Engineer: The target is elongation factor P from Erythrobacteraceae: MKHLRPLALLALAASFAHAPTSAQGRLLLLDQGEYVCALPGDATGAAWVEQEGRDFAITGGSSYRTVRGSGTYLMEGKNVIFTRGPMRGVQMLRLGSGMLQEVGRDGKLGRLRCHRSGPLKR

The starting antibody Fv, numbered sequentially along each chain, is: VH: QVQLQQSGPRLVRPSQTLSLTCAISGDSVTNSDVEWNWIRQSPSRGLEWLGFTYYTRNWINDYAVSVKSRITVNPDTSRNQFTLQLNSVTPEDTALYYCARLGESNSFDYWGQGTLVTVSS VL: QSALTQPASVSGSPGQSITISCTGTSGDIVRLPLLSWYQQHPDKAPKVLLYYVSKRPSGVSSRFSGSKSGNTASLTISGLQAEDQADYHCSSLTSNGHTVFGGGTKLTVL

Predicted starting complex, target first:
Amino acid sequence: MKHLRPLALLALAASFAHAPTSAQGRLLLLDQGEYVCALPGDATGAAWVEQEGRDFAITGGSSYRTVRGSGTYLMEGKNVIFTRGPMRGVQMLRLGSGMLQEVGRDGKLGRLRCHRSGPLKR
Amino acid sequence: QVQLQQSGPRLVRPSQTLSLTCAISGDSVTNSDVEWNWIRQSPSRGLEWLGFTYYTRNWINDYAVSVKSRITVNPDTSRNQFTLQLNSVTPEDTALYYCARLGESNSFDYWGQGTLVTVSS
Amino acid sequence: QSALTQPASVSGSPGQSITISCTGTSGDIVRLPLLSWYQQHPDKAPKVLLYYVSKRPSGVSSRFSGSKSGNTASLTISGLQAEDQADYHCSSLTSNGHTVFGGGTKLTVL
């Protein structure tokens, strides 16, 4: 289990600058690890259909990577918004430990779910 | 300190290609923590984002829908700069053009000095 | 037809507080938590005032504050001063990963 308390990021944001950081402005972090994403299947096939092109890893701090490149995210409450990189503009809702659901272009929950499948690969 | 220095022509004829260059000092065009953008400003449209280039494991580009068919943003790692090419210009492309860095705070923290480009006969 | 709408102009007297709004339209969904504000004086490039709605970069006066509610972000300038006379722009990211700017607001200090 990673000790991913936002200790270092919050300490960096709050402890070294007179910047307007506050307890109410603290950024939360996702657990590091590999995340796999799937859509619900139809009635004639598998219950879930993996979407390998949507997989990503949370690598540390507010960073992620995909096979197409790396980027950053912002977590505000349960909202996870990818701010740079291949997933720029994607929003996820954090449903629980290691579980995310995509928010669609219309602002409503989409069908894609992503879950943390394990620790970071090498 | 990061500085963005723009260069390029101020007058371009209709149907020609507008080319602008943004030279970077105090940072690298391959800095994977930031994105390199072109933005233009006109009285009729205000600020208008045009597109970016961004390095990670490979180069990623994206462009505003309004110009996507005519625009290219290219990095040049050997000169530590990036360029804008806008093809088939019309007088509606007359604007003040800026290059800008989208920083780690997801805000445009450094801007070039601006280049006023006039498209006319 | 920007995805972000701002009033064209606002005015206030020295010492007053004023608020400039920036509202997402019904078109492309704007990711409001990523919204930033820029101040632009005549013949100058824009300068970031706020990012992530309410965070101030180092060197930006605490007279500038930001908030959001529903589909609207607001910039508040307290203790209005003559040098605050400028254009103000909001910017954010759409769901397609594109940057958009509001139309801009001209602030006149009376």
């Amino acid at each position: 289990m990673k000790h991913l308390r936002p200790l270092a990021l919050l300490a960096l944001a709050a402890s070294f600058a007179h910047a307007p950081t506050s307890a109410q402005g603290r950024l939360l972090l996702l657990d590091q690890g590999e995340y796999v994403c799937a859509l619900p299947g139809d009635a004639t096939g598998a219950a879930w259909v993996e979407q390998e092109g949507r997989d990503f890893a949370i690598t540390g701090g507010s960073s992620y990577r995909t096979v197409r490149g790396s980027g950053t995210y912002l977590m505000e409450g349960k909202n996870v918004i990818f701010t740079r990189g291949p997933m720029r503009g994607v929003q996820m809702l954090r449903l629980g430990s290691g579980m995310l659901q995509e928010v669609g272009r219309d602002g409503k929950l989409g069908r894609l779910r992503c879950h943390r499948s394990g620790p970071l690969k090498r | 300190q990061v500085q963005l220095q723009q260069s390029g022509p101020r007058l371009v004829r209709p149907s020609q290609t507008l080319s602008l260059t943004c030279a970077i000092s105090g940072d690298s065009v391959t800095n994977s923590d930031v994105e390199w953008n072109w933005i233009r400003q006109s009285p009729s449209r205000g600020l208008e984002w045009l597109g970016f280039t961004y390095y990670t494991r490979n180069w990623i580009n994206d462009y505003a829908v309004s110009v996507k068919s005519r625009i290219t943003v290219n990095p040049d790692t050997s000169r530590n700069q990036f360029t804008l090419q806008l093809n088939s210009v019309t007088p509606e492309d007359t604007a003040l053009y800026y290059c800008a860095r989208l920083g780690e705070s997801n805000s445009f923290d450094y801007w070039g000095q601006g280049t006023l480009v006039t498209v006319s006969s | 037809q920007s995805a972000l709408t701002q009033p064209a102009s606002v005015s206030g007297s020295p010492g007053q507080s004023i608020t400039i709004s920036c509202t997402g339209t019904s078109g492309d969904i704007v990711r409001l938590p990523l919204l930033s504000w820029y101040q632009q004086h005549p013949d100058k490039a824009p300068k970031v005032l706020l990012y992530y709605v309410s965070k101030r970069p180092s060197g930006v006066s605490s007279r500038f504050s930001g908030s959001k509610s529903g589909n609207t972000a607001s910039l508040t300038i307290s203790g209005l001063q003559a040098e605050d006379q400028a254009d103000y722009h909001c910017s954010s990211l759409t769901s397609n990963g594109h940057t958009v700017f509001g139309g801009g607001t001209k602030l006149t200090v009376l």

Analyst: All structures and binding effects here are computed, not measured.

Engineer: Take H:F52Y, with H: and L: marking the binder's heavy and light chains and target residues unprefixed. In CDR-H2, H:F52 rests against R88. True or false: this mutation would favor binding.

Analyst: True, as predicted. Tyrosine keeps that contact and adds a hydrogen bond to R88, while L:D28 gains a salt bridge with R105. A polar group probably suits the arginine's charged end. This variant becomes the parent, the best design so far and the basis for comparison.

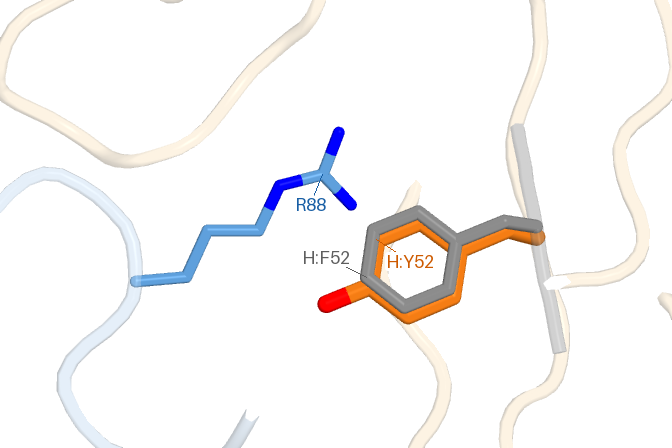
H:F52Y beside R88, with the old side chain gray, the new one orange and target residues blue. Here and below, any dashes link polar atoms that lie close in one sampled model; only those that persist from model to model count as bonds in the text.

Engineer: H:Y52N replaces that tyrosine bonded to R88. If built, would it beat the parent?

Analyst: Probably not; they'd be even, so tyrosine stays. Asparagine hardly reaches R88, but H:S32, H:V34 and H:E35 gain polar contacts with R84. These may compensate, and the tyrosine's hydrogen bond appears dispensable.

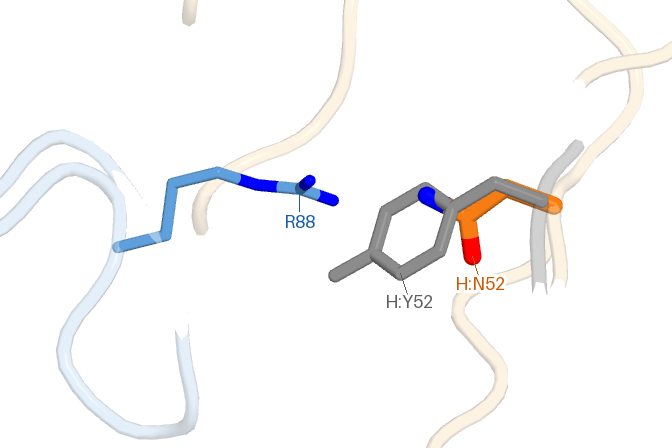
H:Y52N beside R88.

Engineer: H:V34 in CDR-H1 only grazes R84. Is H:V34Y expected to increase affinity?

Analyst: No change is expected, and valine stays. The larger ring makes no more of R84 than valine does.

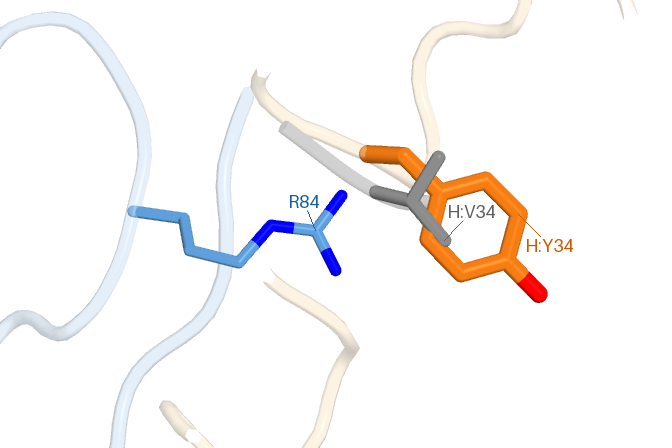
H:V34Y near R84.

Engineer: H:T56 in CDR-H2 lies against G69 and S70, hydrogen-bonding to the S70 backbone, while H:G103 in CDR-H3 brushes R84. Explain what H:T56I with H:G103D does.

Analyst: The pair is predicted to impair binding and is dropped. Isoleucine still touches S70 but has no hydroxyl to bond with it, and aspartate finds no steady partner. H:Y54 also loses its bond to S70. Those lost bonds may be the cost, though neither mutation can be blamed alone.

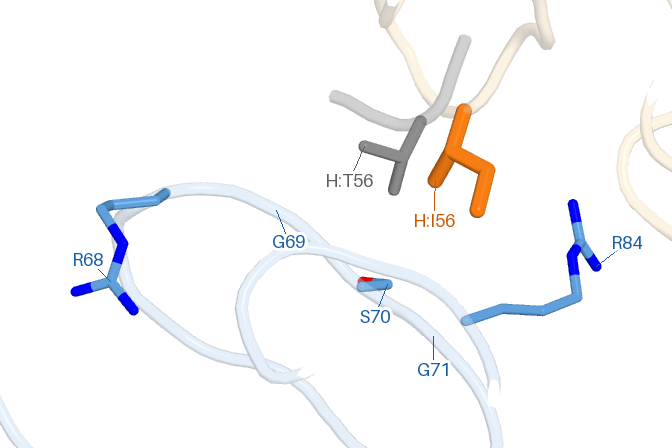
H:T56I beside G69 and S70.

Engineer: H:E104 in CDR-H3 scarcely meets R84. Is H:E104Q tolerated without loss of affinity?

Analyst: Yes, with predicted affinity unchanged, so the parent stands. Glutamine is just as peripheral, suggesting the charge contributes little.

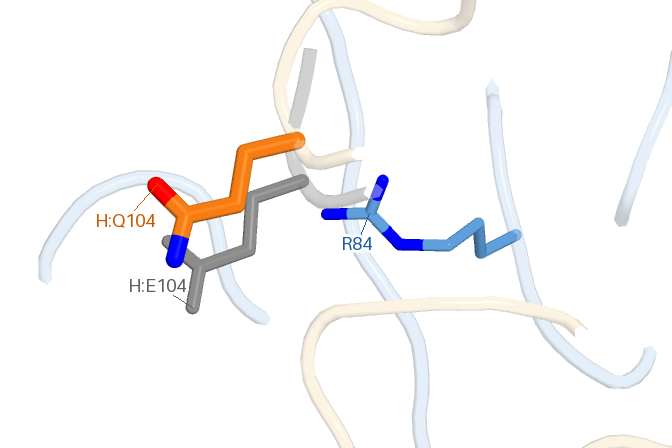
H:E104Q near R84.

Engineer: L:S95 in CDR-L3 sits against R105. Tell me if L:S95I compromises binding.

Analyst: Yes, modelled binding suffers, and serine stays. Isoleucine still touches R105, but L:D28 loses its salt bridge to that arginine and L:I29 its contact with it. Branching close to the backbone may disturb how these neighbors share R105.

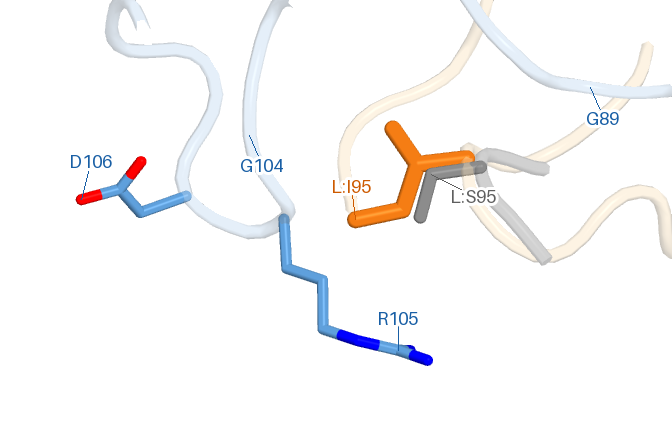
L:S95I beside G104, R105 and D106.

Engineer: True or false: L:S95F, replacing the same serine against R105, would favor binding.

Analyst: False; binding is predicted to be unaffected, and the parent is kept. Phenylalanine rests on R105 without costing other contacts, so bulk alone seems not to explain the isoleucine result.

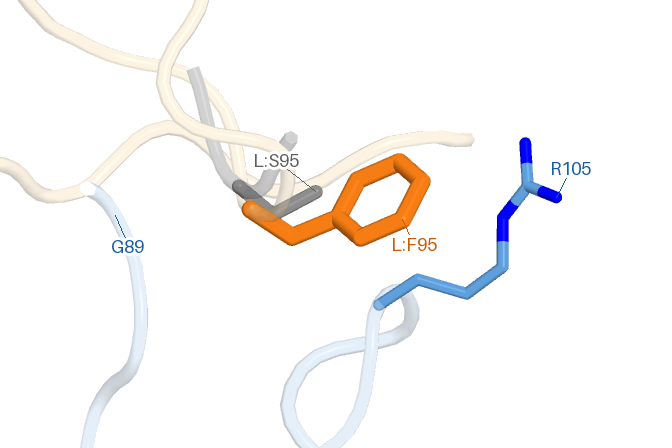
L:S95F beside G89 and R105.

Engineer: Next door, L:N96 skims R88 and R105. Assuming the L:N96G variant were built, would it beat the parent?

Analyst: Probably not; a tie is predicted, so it is set aside. Glycine only brushes R105, and the amide apparently adds little.

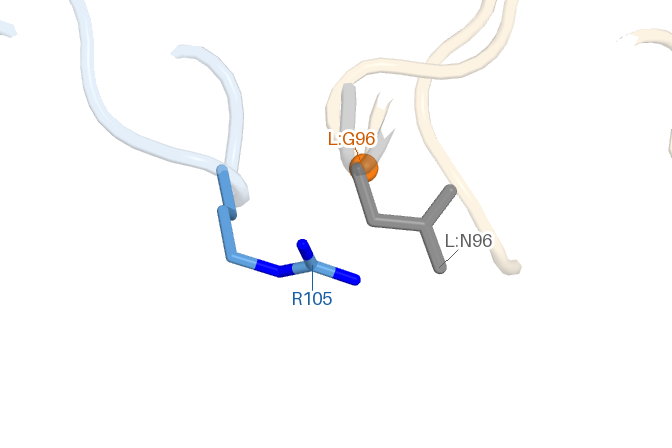
L:N96G near R105.

Engineer: H:V34 grazes R84, and the backbone of L:G97 in CDR-L3 hydrogen-bonds to R88. Is H:V34I with L:G97K expected to increase affinity?

Analyst: No; a large decrease is expected, and both are dropped. The variant has no reliable bound arrangement from which to read contacts. Lysine might crowd or repel R88, but this pair does not separate the two mutations.

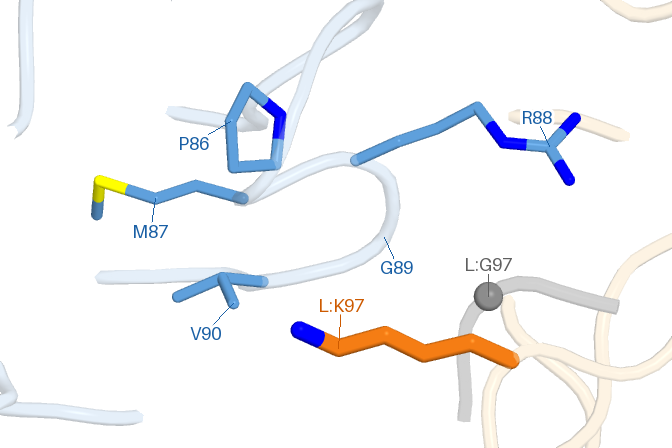
L:G97K with M87, R88 and G89.

Engineer: H:L102 in CDR-H3 lightly touches R84 and R88, while L:L93 in CDR-L3 leans on R88. Explain what H:L102G with L:L93H does.

Analyst: It severely impairs predicted binding, so both leucines stay. The binder cannot be placed with confidence. Histidine may be a poorer cushion for the arginine's hydrocarbon stem, or glycine may loosen CDR-H3; their shares are unknown.

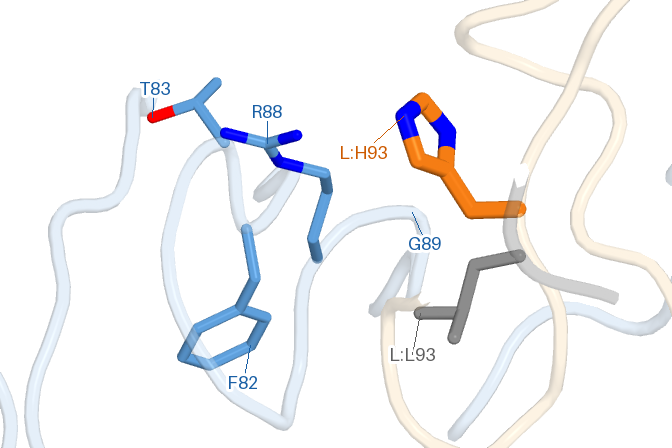
L:L93H with T83, R88 and G89.

Engineer: Back to L:G97 and its backbone bond to R88. Is L:G97W alone tolerated?

Analyst: No, predicted affinity falls sharply, and glycine stays. No trustworthy binding geometry emerges. The loop probably needs glycine's small size or unusual backbone angles to approach R88, which would also fit the lysine-containing variant.

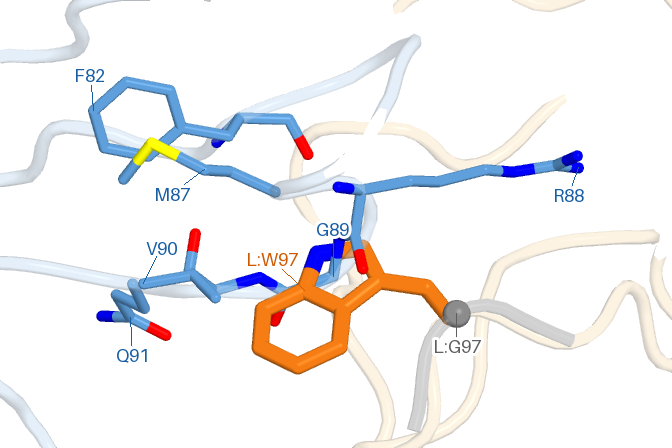
L:G97W laid onto the parent's pose, near M87, R88 and G89.

Engineer: L:I29 in CDR-L1 lies across R105, D106 and G107. Tell me if L:I29G compromises binding.

Analyst: It doesn't; it strengthens predicted binding, and this variant becomes the parent. Glycine makes a backbone-to-backbone hydrogen bond with R105. The L:G27 backbone also bonds to R105, and L:R31 to the V103 backbone. Removing the side chain likely lets CDR-L1 settle against this target loop, trading side-chain packing for hydrogen bonds.

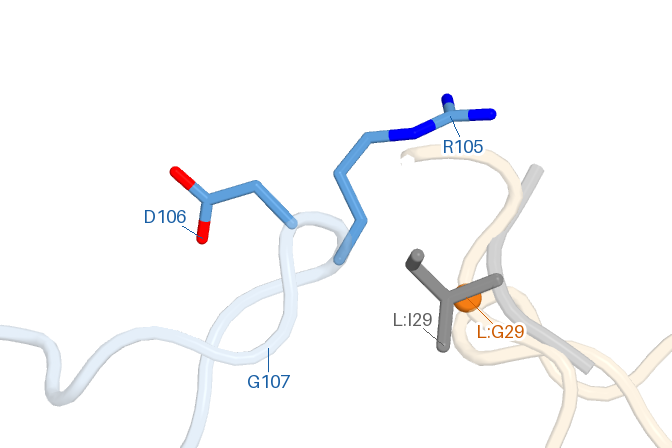
L:I29G beside R105, D106 and G107.

Engineer: H:D33 in CDR-H1 hydrogen-bonds to R84 through its backbone. True or false: H:D33E would favor binding.

Analyst: False; computed binding is unaffected, and aspartate stays. Glutamate keeps the same backbone bond, which presumably depends little on side-chain length.

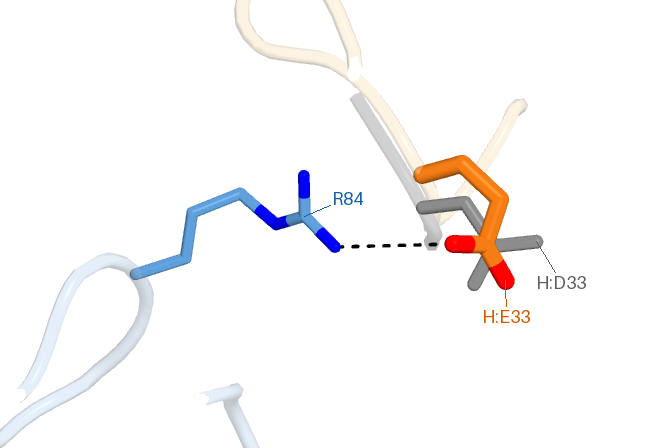
H:D33E beside R84.

Engineer: H:E104 still barely reaches R84. If built, would H:E104S beat the parent?

Analyst: Probably not; they are predicted to be even, so the parent stands. Serine also only grazes R84. As with glutamine, little seems to hinge on this side chain.

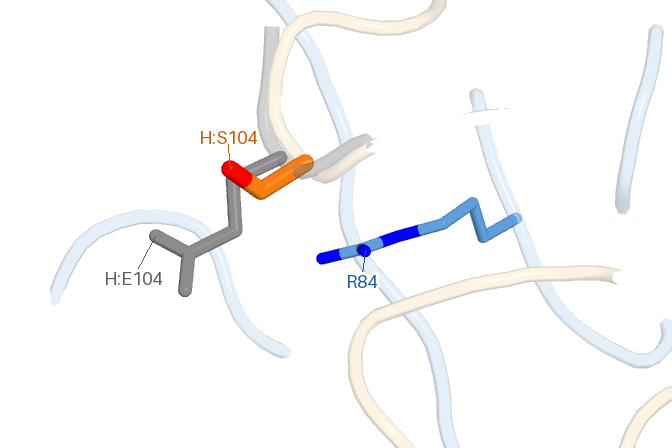
H:E104S near R84.

Engineer: H:I60 in CDR-H2 covers G85 and P86, and L:N96 now just skims R88. Is H:I60L with L:N96D expected to increase affinity?

Analyst: Yes, an increase is expected, and both enter the parent. Leucine keeps the G85 and P86 contacts, while aspartate forms a salt bridge with R105. That charge pairing is a plausible cause, offering something neither asparagine nor glycine can, but no variant isolates it from the leucine.

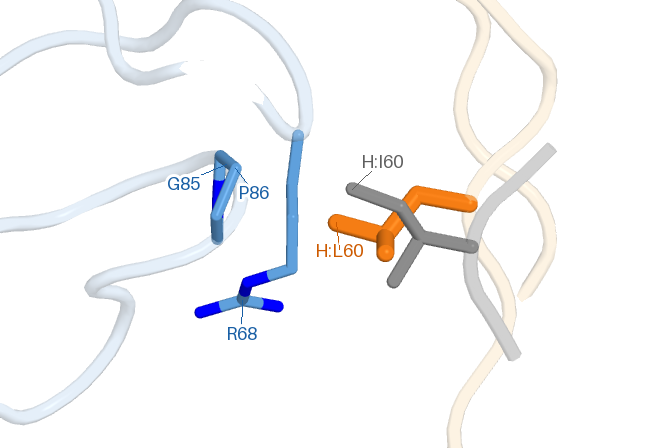
H:I60L beside G85 and P86.

Engineer: H:Y54 in CDR-H2 rests on R84 and G85. Explain what H:Y54R does.

Analyst: It weakens modelled binding, so tyrosine stays. Arginine bonds to the S70 backbone but gives up the ring's contacts. H:T56 loses its own bond to S70, and H:E35 its packing against R88. A neutral ring probably suits the neighborhood of R84 better than another positive charge.

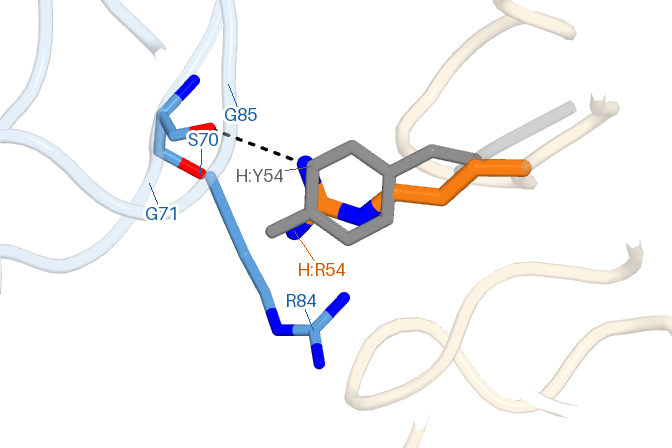
H:Y54R beside S70, R84 and G85.

Engineer: L:G29 bonds backbone to backbone with R105. Is L:G29E tolerated without loss of affinity?

Analyst: No, a loss is predicted, and glycine stays. Glutamate lies against R105 without forming a salt bridge, the backbone bond disappears, and L:R31 loses its bonds to V103 and G104. As with isoleucine, a side chain here seems to hold the loops apart, even one of complementary charge.

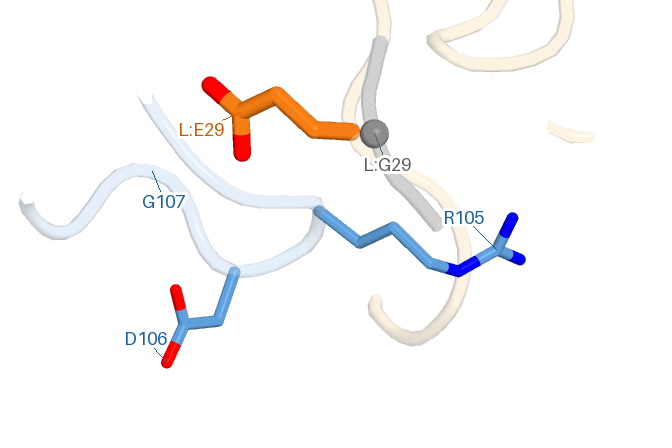
L:G29E beside R105, D106 and G107.

Engineer: Which design comes out best overall?

Analyst: The one carrying H:F52Y, H:I60L, L:I29G and L:N96D. It is predicted to bind far better than the start, with moderate confidence in the modelled interface: VH: QVQLQQSGPRLVRPSQTLSLTCAISGDSVTNSDVEWNWIRQSPSRGLEWLGYTYYTRNWLNDYAVSVKSRITVNPDTSRNQFTLQLNSVTPEDTALYYCARLGESNSFDYWGQGTLVTVSS VL: QSALTQPASVSGSPGQSITISCTGTSGDGVRLPLLSWYQQHPDKAPKVLLYYVSKRPSGVSSRFSGSKSGNTASLTISGLQAEDQADYHCSSLTSDGHTVFGGGTKLTVL

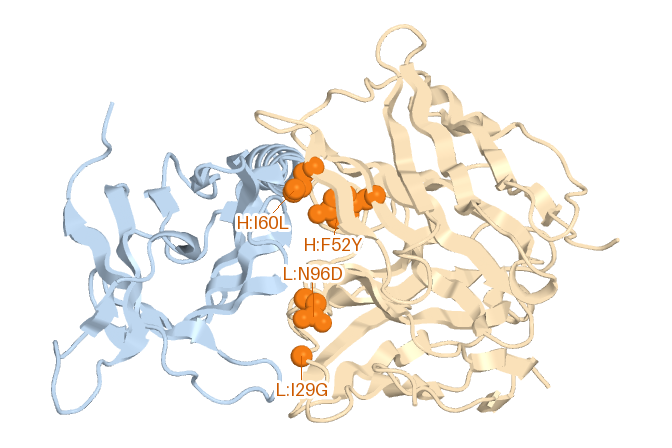
The final complex, with the target pale blue, the binder pale orange and side chains that differ from the start as orange spheres.

Engineer: What does this target want from a binder?

Analyst: The predictions favor surrounding its arginines with acids, backbone hydrogen bonds and neutral packing. For R88, that means the H:E35 salt bridge, tyrosine at H:52 (asparagine does as well), leucine at L:93 and glycine at L:97. For R105, they favor glycine at L:29 and aspartate at L:96, the latter judged only together with leucine at H:60, over G85 and P86. R84 takes the H:D33 backbone and the H:Y54 ring, while the H:T56 hydroxyl reaches S70.

The modelled interface also includes L:R31, L:P33, L:L34 and L:Y52 on the strands bearing L74, I81 and Q91, and L:K68 paired with E76, though no variant probes these.

The predictions disfavor bulk at L:97, isoleucine or glutamate at L:29, isoleucine at L:95 and arginine at H:54, along with the pairs H:T56I with H:G103D and H:L102G with L:L93H. Where the binder's backbone meets R88 or R105 through a glycine, they favor leaving that space clear.